# Antibody Fv variants against a Nudix hydrolase domain-containing protein

Target sequence: MHQDTFSGAKLMLFVGSQLLVIRRDHAPEIAFQGFLDFPGGGREKPESPVECVLRETYEEVGLTIAPDQLIWCCKNIRADGQTGWFFATHLSFDAALPVRFGGEGLGWSLVQPQAYLASADAIPHFKISLDKYLAFCQGQAPN

Starting Fv, numbered sequentially along each chain: VH: QITLKESGPTLVKPTQTLTLTCTVSGFSLTDYFVHWIRQPPGKALEWLGVIFGSSSTEYNAAFMSRLTITKDNSKNQVVLTMNNMDPVDTATYYCARNHDDSLSLAYWGQGTLVTVSS VL: DIQMTQSPSSLSASVGDRVTITCKASQDINKLLAWYQQKPGKAPKLLIYDASNRHTGVPDRFSGSGYGTDFTFTISSLQPEDIATYFCQQYYSFPFTFGQGTKLEIK

The predicted pose of the binder on its target:
């Protein structure tokens, strides 16, 4: 059970070179109103982090992603002690054509990853996880 | 244990280039951001810039024409280079690392005072 | 650039007193504000992040609140070791900016 103790999971979903983001609602009670979010969400009863992120991605943007398409992950320990998971996947534009907005938030868009890191509208700890992934990708680049 | 330590010259003449090195321990430079901040004597802190784990940089526009931040991940070193130093640049210079869960500055070096005078 | 304005600039209080410092941002920064303690000759130490979260190891007497443009930092019962300068800092957008500081002294 310890490895499955987590509060939610997020997906850094790349379409070509760009990152798919979702604009959060301006509801008064939610954190980071109007910020750029990733597909994903909270854990529902008995699921793994992989099951969670894939379920939420389908619900939010209508894409079915196989577990083996998740090529990277990291944990983030939040202030309340709960674990959040981040995953990464890359799709071609053809594979992303079915994308549709699931009605949560203010819609989706594609942004350059570096623009996310520089943006005031980016969720701060998402910048940390995204940057870790980008650094990992650079370490994998051929010389 | 997470540590950061600034090193470099403490006295620089006007027009010279300042080079400071931040040596880090207890974390990987590919996983965290390292910022440079300075504090002129008796004044507020000034943010100079940041280098991301991916080596992208963001600079304070007030300094960007003469400021470069680089790093060597294998040596655990982040380097600040600031050209054309002036007496108004006299300050204590710090490097700092972000928090695990936010962009707040959770870990700071002890700082190094750099005096710019003829 | 987002300007951070602290109040007051200096403050004297007795051990056991409740101390309040305020910080105002020139625009909405959500909750993306930190409070730091700086003792003479030392680097700043993070106390509060995201307006209200205590950093690991920070005593319960330190607290923060606020959202948007108006933020408050409180020491519920001042201790002798709390003599320091306190700074707020926004990390909503680059460049990150700091308040001018509040120097706290014991009467």
């Amino acid at each position: 059970m310890h490895q499955d103790t987590f509060s939610g999971a997020k997906l850094m979903l790349f379409v070509g070179s760009q990152l798919l983001v979702i604009r959060r609602d301006h509801a008064p009670e939610i954190a980071f109103q109007g910020f750029l979010d990733f597909p994903g969400g909270g854990r529902e009863k008995p699921e793994s982090p992989v099951e969670c992120v894939l379920r939420e991605t389908y619900e939010e943007v209508g894409l079915t992603i196989a577990p083996d398409q998740l090529i990277w992950c990291c944990k983030n320990i939040r202030a309340d002690g709960q674990t959040g998971w981040f995953f990464a996947t890359h799709l071609s534009f053809d594979a992303a054509l079915p994308v549709r907005f699931g009605g949560e938030g203010l819609g989706w868009s594609l942004v350059q990853p570096q623009a996310y890191l520089a943006s005031a509208d980016a969720i701060p700890h998402f910048k940390i996880s995204l940057d870790k992934y980008l650094a990992f990708c650079q370490g994998q680049a051929p010389n | 244990q997470i540590t950061l330590k600034e090193s470099g010259p403490t006295l620089v003449k006007p027009t010279q280039t300042l080079t400071l090195t931040c040596t880090v321990s207890g974390f990987s430079l590919t996983d965290y951001f390292v910022h440079w901040i300075r504090q002129p004597p008796g004044k507020a802190l000034e943010w100079l810039g940041v280098i991301f784990g991916s080596s992208s940089t963001e600079y304070n526009a007030a300094f960007m024409s003469r400021l470069t931040i680089t790093k060597d991940n294998s040596k655990n070193q982040v380097v600040l280079t600031m050209n054309n130093m002036d007496p108004v640049d006299t300050a204590t210079y710090y490097c700092a690392r972000n928090h695990d869960d936010s962009l707040s500055l959770a870990y700071w070096g002890q700082g190094t005072l750099v005096t710019v005078s003829s | 650039d987002i300007q951070m304005t602290q109040s007051p600039s200096s403050l004297s209080a007795s051990v056991g007193d409740r101390v309040t410092i305020t910080c105002k941002a020139s625009q909405d920064i959500n909750k993306l504000l930190a409070w730091y303690q700086q003792k003479p000759g030392k680097a700043p130490k993070l106390l509060i992040y995201d307006a209200s979260n205590r950093h690991t190891g920070v005593p319960d007497r330190f607290s923060g609140s606020g959202y948007g443009t108006d933020f408050t930092f409180t020491i519920s019962s001042l201790q002798p070791e709390d003599i320091a300068t306190y700074f707020c800092q926004q990390y909503y957008s680059f460049p990150f900016t700091f308040g001018q500081g509040t120097k706290l002294e014991i009467k």

All structures and binding effects described here are computed, not measured.

## Heavy T30I

Heavy T30I comes out far behind the starting baseline in the prediction. In CDR-H1, Thr30 only grazes target Lys132 and Ala135, and with isoleucine the complex cannot be modelled reliably. Such light contacts do not explain so large a drop.

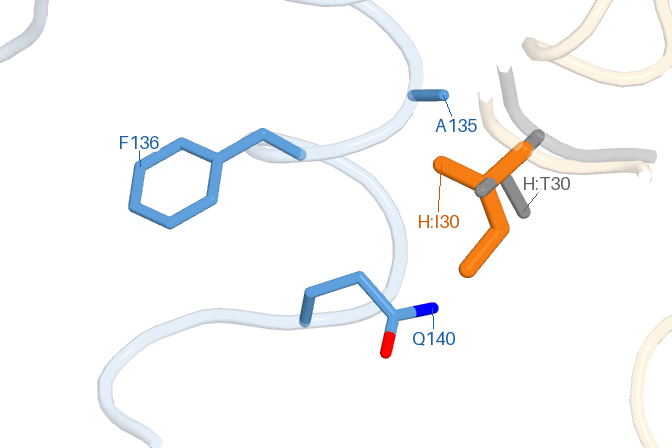
Heavy T30I near target Ala135, Phe136 and Gln140, with the old side chain gray, the new one orange and target residues blue. These views use one predicted model apiece and draw its polar contacts as dashes; the description keeps to bonds found in a majority of the models.

## Heavy F52R and G53M

With heavy F52R and G53M, the candidate is a far poorer predicted binder. In the baseline's CDR-H2, Phe52 rests against target Leu117 and Asp131, while the Gly53 backbone hydrogen-bonds to Asp131. The edited Fv has no dependable placement. Charge beside the leucine or bulk in place of glycine could be responsible.

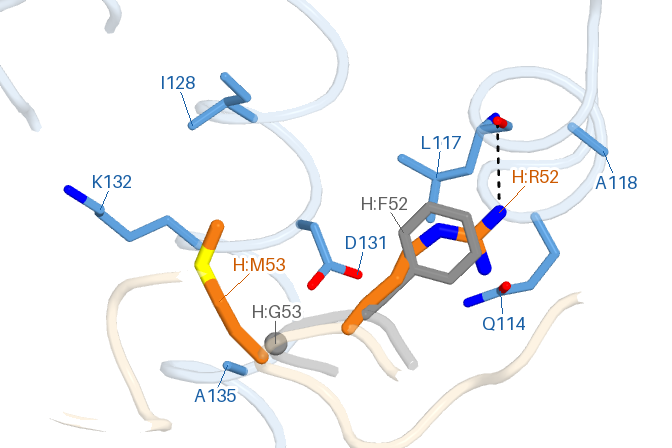
Heavy F52R and G53M, with target residues including Leu117, Ile128 and Asp131.

## Light F94M

Light F94M falls far behind in the prediction. Phe94, in CDR-L3, brushes Leu117 and Ala118 on a target helix, and methionine leaves the binding mode uncertain. Both side chains are hydrophobic, so the ring's shape may be what matters.

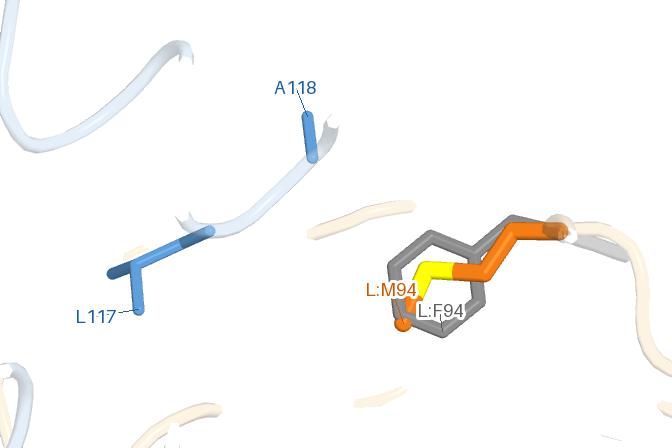
Light F94M beside target Leu117 and Ala118.

## Light F94L

Light F94L gives a much poorer predicted binder. Leucine replaces the ring near target Leu117 and Ala118, and no trustworthy complex emerges. A branched hydrophobe apparently substitutes no better than a flexible one.

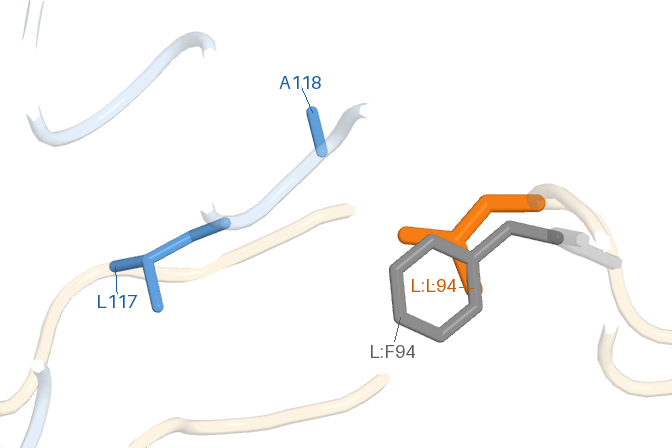
Light F94L with target Leu117 and Ala118.

## Heavy E58V and light Y92L

Heavy E58V with light Y92L comes out far ahead in the prediction and becomes the baseline. In CDR-H2, Glu58 hardly reaches target Ala118, whereas valine sits against it. In CDR-L3, Leu92 keeps the tyrosine's contact with target Phe35 but not with Ala120. Heavy Ser54 also gains target Ala135, and light Phe94 settles against Ala118. A nonpolar side chain plausibly suits this alanine better than a carboxylate, though neither edit can be credited alone.

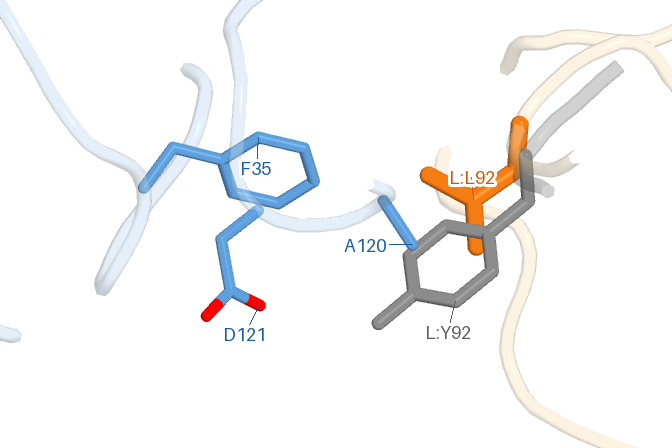
Light Y92L near target Phe35, Ala120 and Asp121.

## Light F94D

Light F94D is a far poorer predicted binder than the new baseline. Phe94 now leans on target Ala118, and with aspartate the Fv cannot be placed confidently. A short, charged side chain probably fits this nonpolar patch badly.

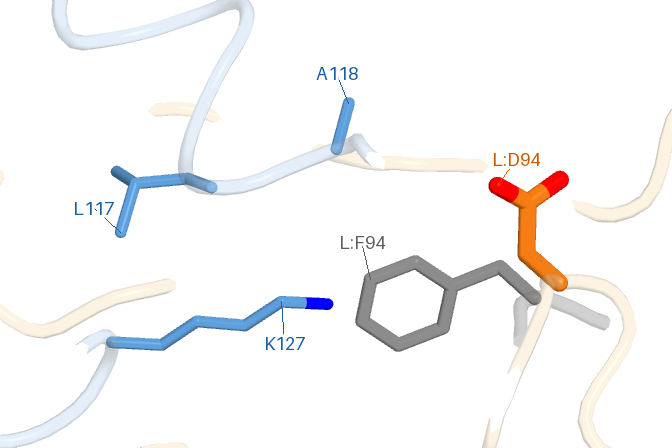
Light F94D with target Leu117, Ala118 and Lys127.

## Heavy S102G and L103Q

The prediction puts heavy S102G with L103Q far behind. In CDR-H3, Ser102 skims target Ile128, and Leu103 lies against Pro124 and Ile128. The candidate's own contacts are uncertain. Glutamine brings a polar amide to a hydrophobic surface and glycine may loosen the loop, so either could contribute.

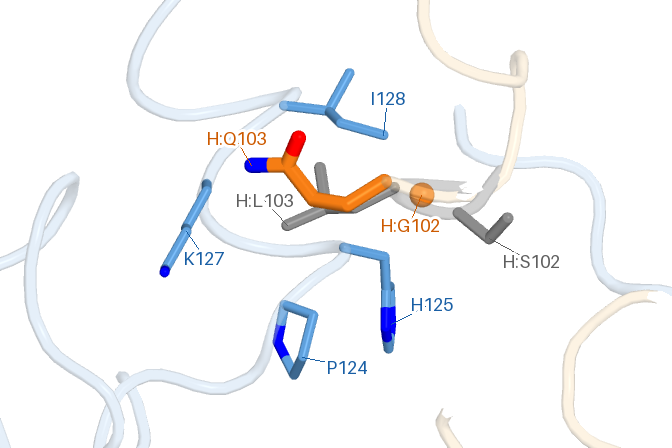
Heavy S102G and L103Q, laid onto the baseline's pose, near target Pro124, His125, Lys127 and Ile128.

## Light F94L on the Val58 and Leu92 baseline

Made on the current baseline, light F94L again comes out far behind in the prediction. Phenylalanine contacts target Ala118, but leucine holds no consistent contact. Elsewhere, light Leu92 gains target Ala120 and heavy Phe52 loses Asp131. Leucine may lack the reach or flat face needed here.

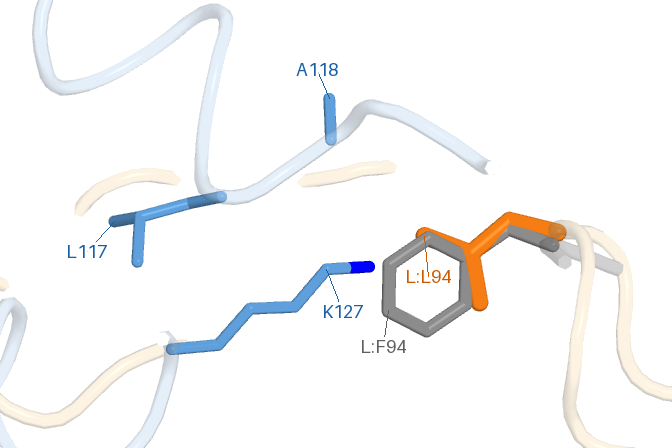
Light F94L near target Leu117, Ala118 and Lys127.

## Heavy H99G

Heavy H99G is a better predicted binder and is carried into the baseline. This CDR-H3 position only grazes target Ile128, before and after. Heavy Asp31 gains target Lys132, and light Leu92 takes over from light Ser93 against target Ala120. The benefit seems indirect, perhaps because removing the histidine lets the loops settle differently.

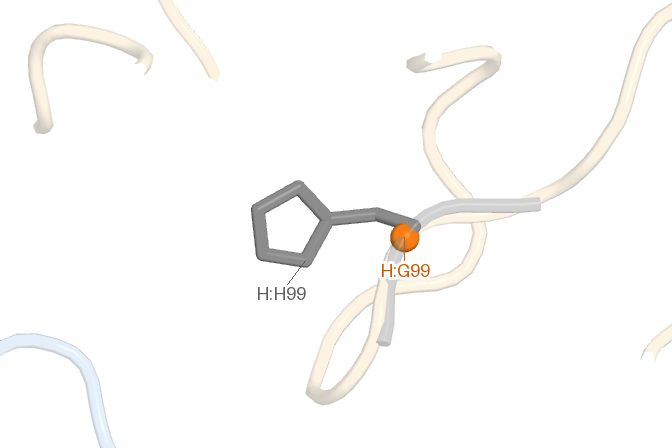
Heavy H99G, with no target residue close enough to be drawn.

## Heavy N98D

Heavy N98D lands far behind in the prediction. Asparagine and aspartate both make only marginal contact with target Ile128 from CDR-H3, so the contacts offer no explanation. The added charge or lost amide hydrogen-bond donor might disturb the loop itself.

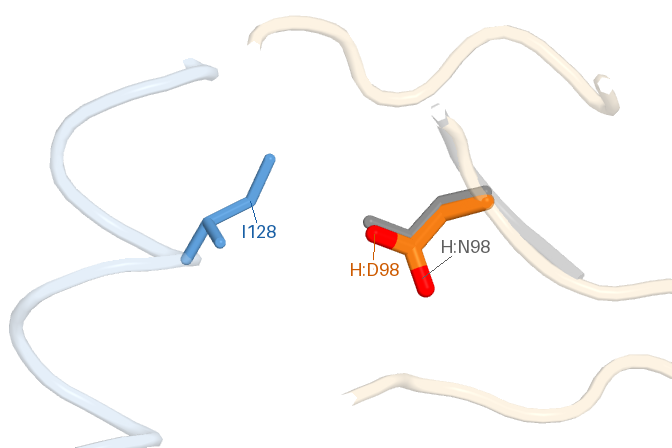
Heavy N98D near target Ile128.

## Heavy F33L and light S93R

Heavy F33L with light S93R comes out about level in the prediction, and the baseline stays. In CDR-H1, Phe33 covers target Lys127, Ile128 and Asp131, whereas leucine just brushes Asp131. In CDR-L3, Ser93 scarcely meets target Ala120, but arginine lies against it, hydrogen-bonds to its backbone and forms a salt bridge with Asp121. Among other shifts, heavy Asp101 gains a hydrogen bond to the backbone of target Ile77, and light Lys31 loses target Phe32. The arginine's gains may offset the missing ring.

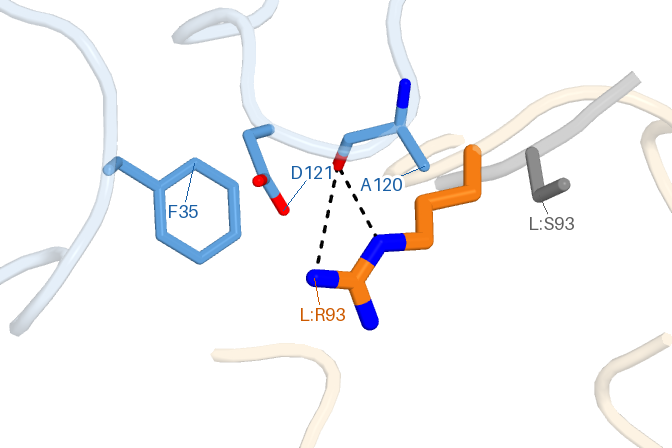
Light S93R with target Phe35, Ala120 and Asp121.

## Heavy D101L and light N30M

Together, heavy D101L and light N30M make a poorer predicted binder. In CDR-H3, Asp101 loosely borders target residues Asn76 to Ala79, His125 and Ile128, while leucine presses on Asn76. In CDR-L1, Met30 keeps the asparagine's contact with target Phe32 and adds Phe35. However, light Lys31 and Leu32 both lose Phe32, and heavy Asp31 loses target Lys132. The new packing may come at its neighbors' expense.

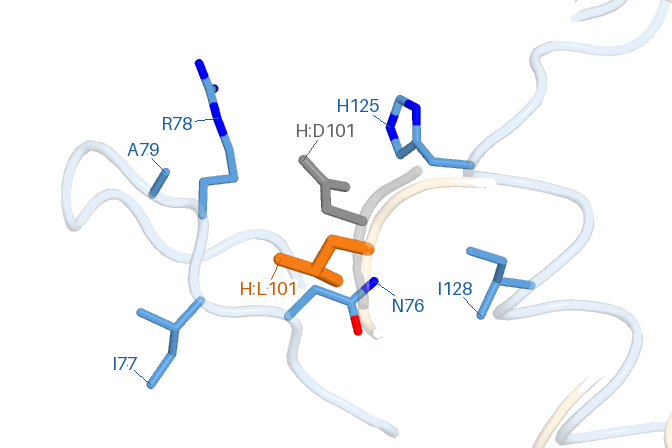
Heavy D101L near target Asn76 to Ala79, His125 and Ile128.

## Heavy G53R

Heavy G53R comes out far behind in the prediction. Arginine keeps the glycine's backbone hydrogen bond to target Asp131 and adds a salt bridge to it, but also lies against the positively charged Lys132. Heavy Asp31 loses that lysine, and heavy Phe33 loses target Lys127. Repulsion and crowding probably outweigh the salt bridge, and crowding would also fit the candidate containing G53M.

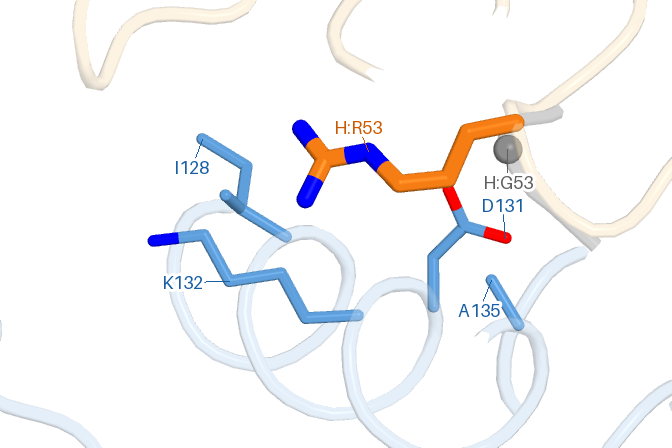
Heavy G53R beside target Ile128, Asp131, Lys132 and Ala135.

## Light N30G

Light N30G yields a poorer predicted binder. Asn30 rests on target Phe32, while glycine makes no lasting contact, and neighboring light Lys31 loses Phe32 too. A side chain here likely helps hold CDR-L1 against the ring.

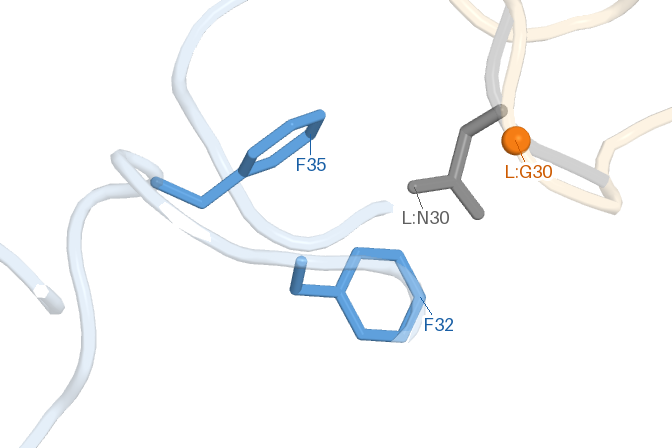
Light N30G near target Phe32 and Phe35.

## Heavy L103I and light N30V

Heavy L103I with light N30V roughly ties in the prediction and is not carried forward. Ile103 preserves the leucine's contacts with target Pro124 and Ile128, and Val30 keeps target Phe32 while adding Phe35. Heavy Val58 gains target Ala118 as heavy Asp31 loses Lys132. The pair appears tolerated, with no clear return on the extra packing.

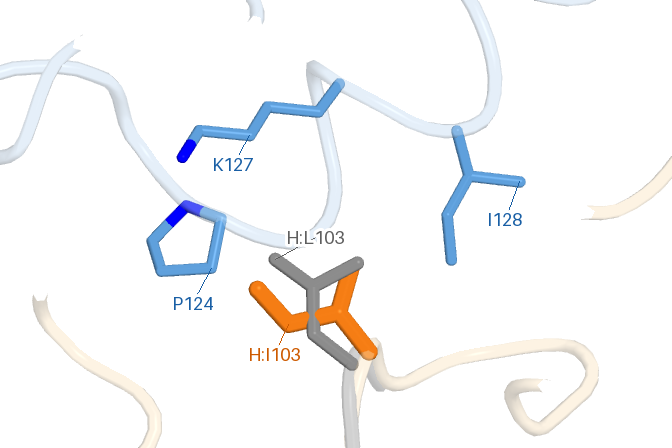
Heavy L103I with target Pro124, Lys127 and Ile128.

## Heavy E58V, heavy H99G and light Y92L

The best design carries heavy E58V, heavy H99G and light Y92L. It is a far better predicted binder than the start, with a confidently modelled interface.

Final Fv: VH: QITLKESGPTLVKPTQTLTLTCTVSGFSLTDYFVHWIRQPPGKALEWLGVIFGSSSTVYNAAFMSRLTITKDNSKNQVVLTMNNMDPVDTATYYCARNGDDSLSLAYWGQGTLVTVSS VL: DIQMTQSPSSLSASVGDRVTITCKASQDINKLLAWYQQKPGKAPKLLIYDASNRHTGVPDRFSGSGYGTDFTFTISSLQPEDIATYFCQQYLSFPFTFGQGTKLEIK

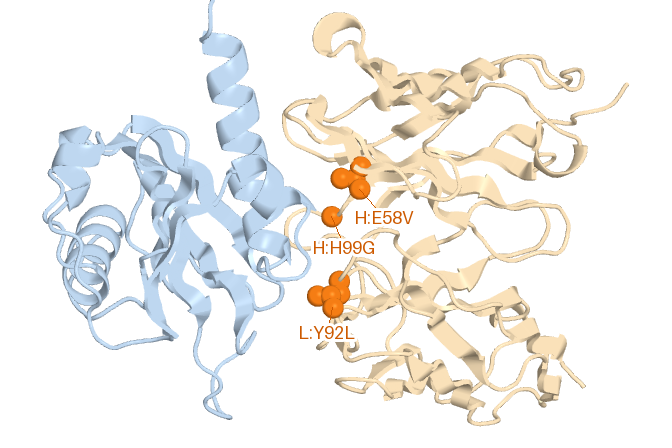
The final complex, with the target pale blue, the binder pale orange and side chains that differ from the start as orange spheres.

## What the predictions favor

Along the target helix around Asp131, the predictions favor small CDR-H2 residues. Heavy Gly53 and Ser54 hydrogen-bond to Asp131, Ser54 also to Gln138, and heavy Ser56 to target Gln114 nearby. The rings of heavy Phe33 and Phe52 cover target Lys127, Ile128 and Leu117, though neither is edited alone.

The nonpolar patches appear to prefer phenylalanine at light 94 against target Ala118, and leucine or isoleucine at heavy 103 against Pro124 and Ile128. Target Phe32 is held by light residues 30 to 32, with a side chain favored over glycine at 30. Heavy Val58 and light Leu92 are favored as a pair, although the valine's contact is not steady in the final model. Glycine is preferred to histidine at heavy 99.

The predictions disfavor bulk at heavy 53, losing the ring at light 94, isoleucine at heavy 30 and aspartate at heavy 98. Those last two positions hardly contact the target, so sparse contact is no assurance that a residue can be changed freely.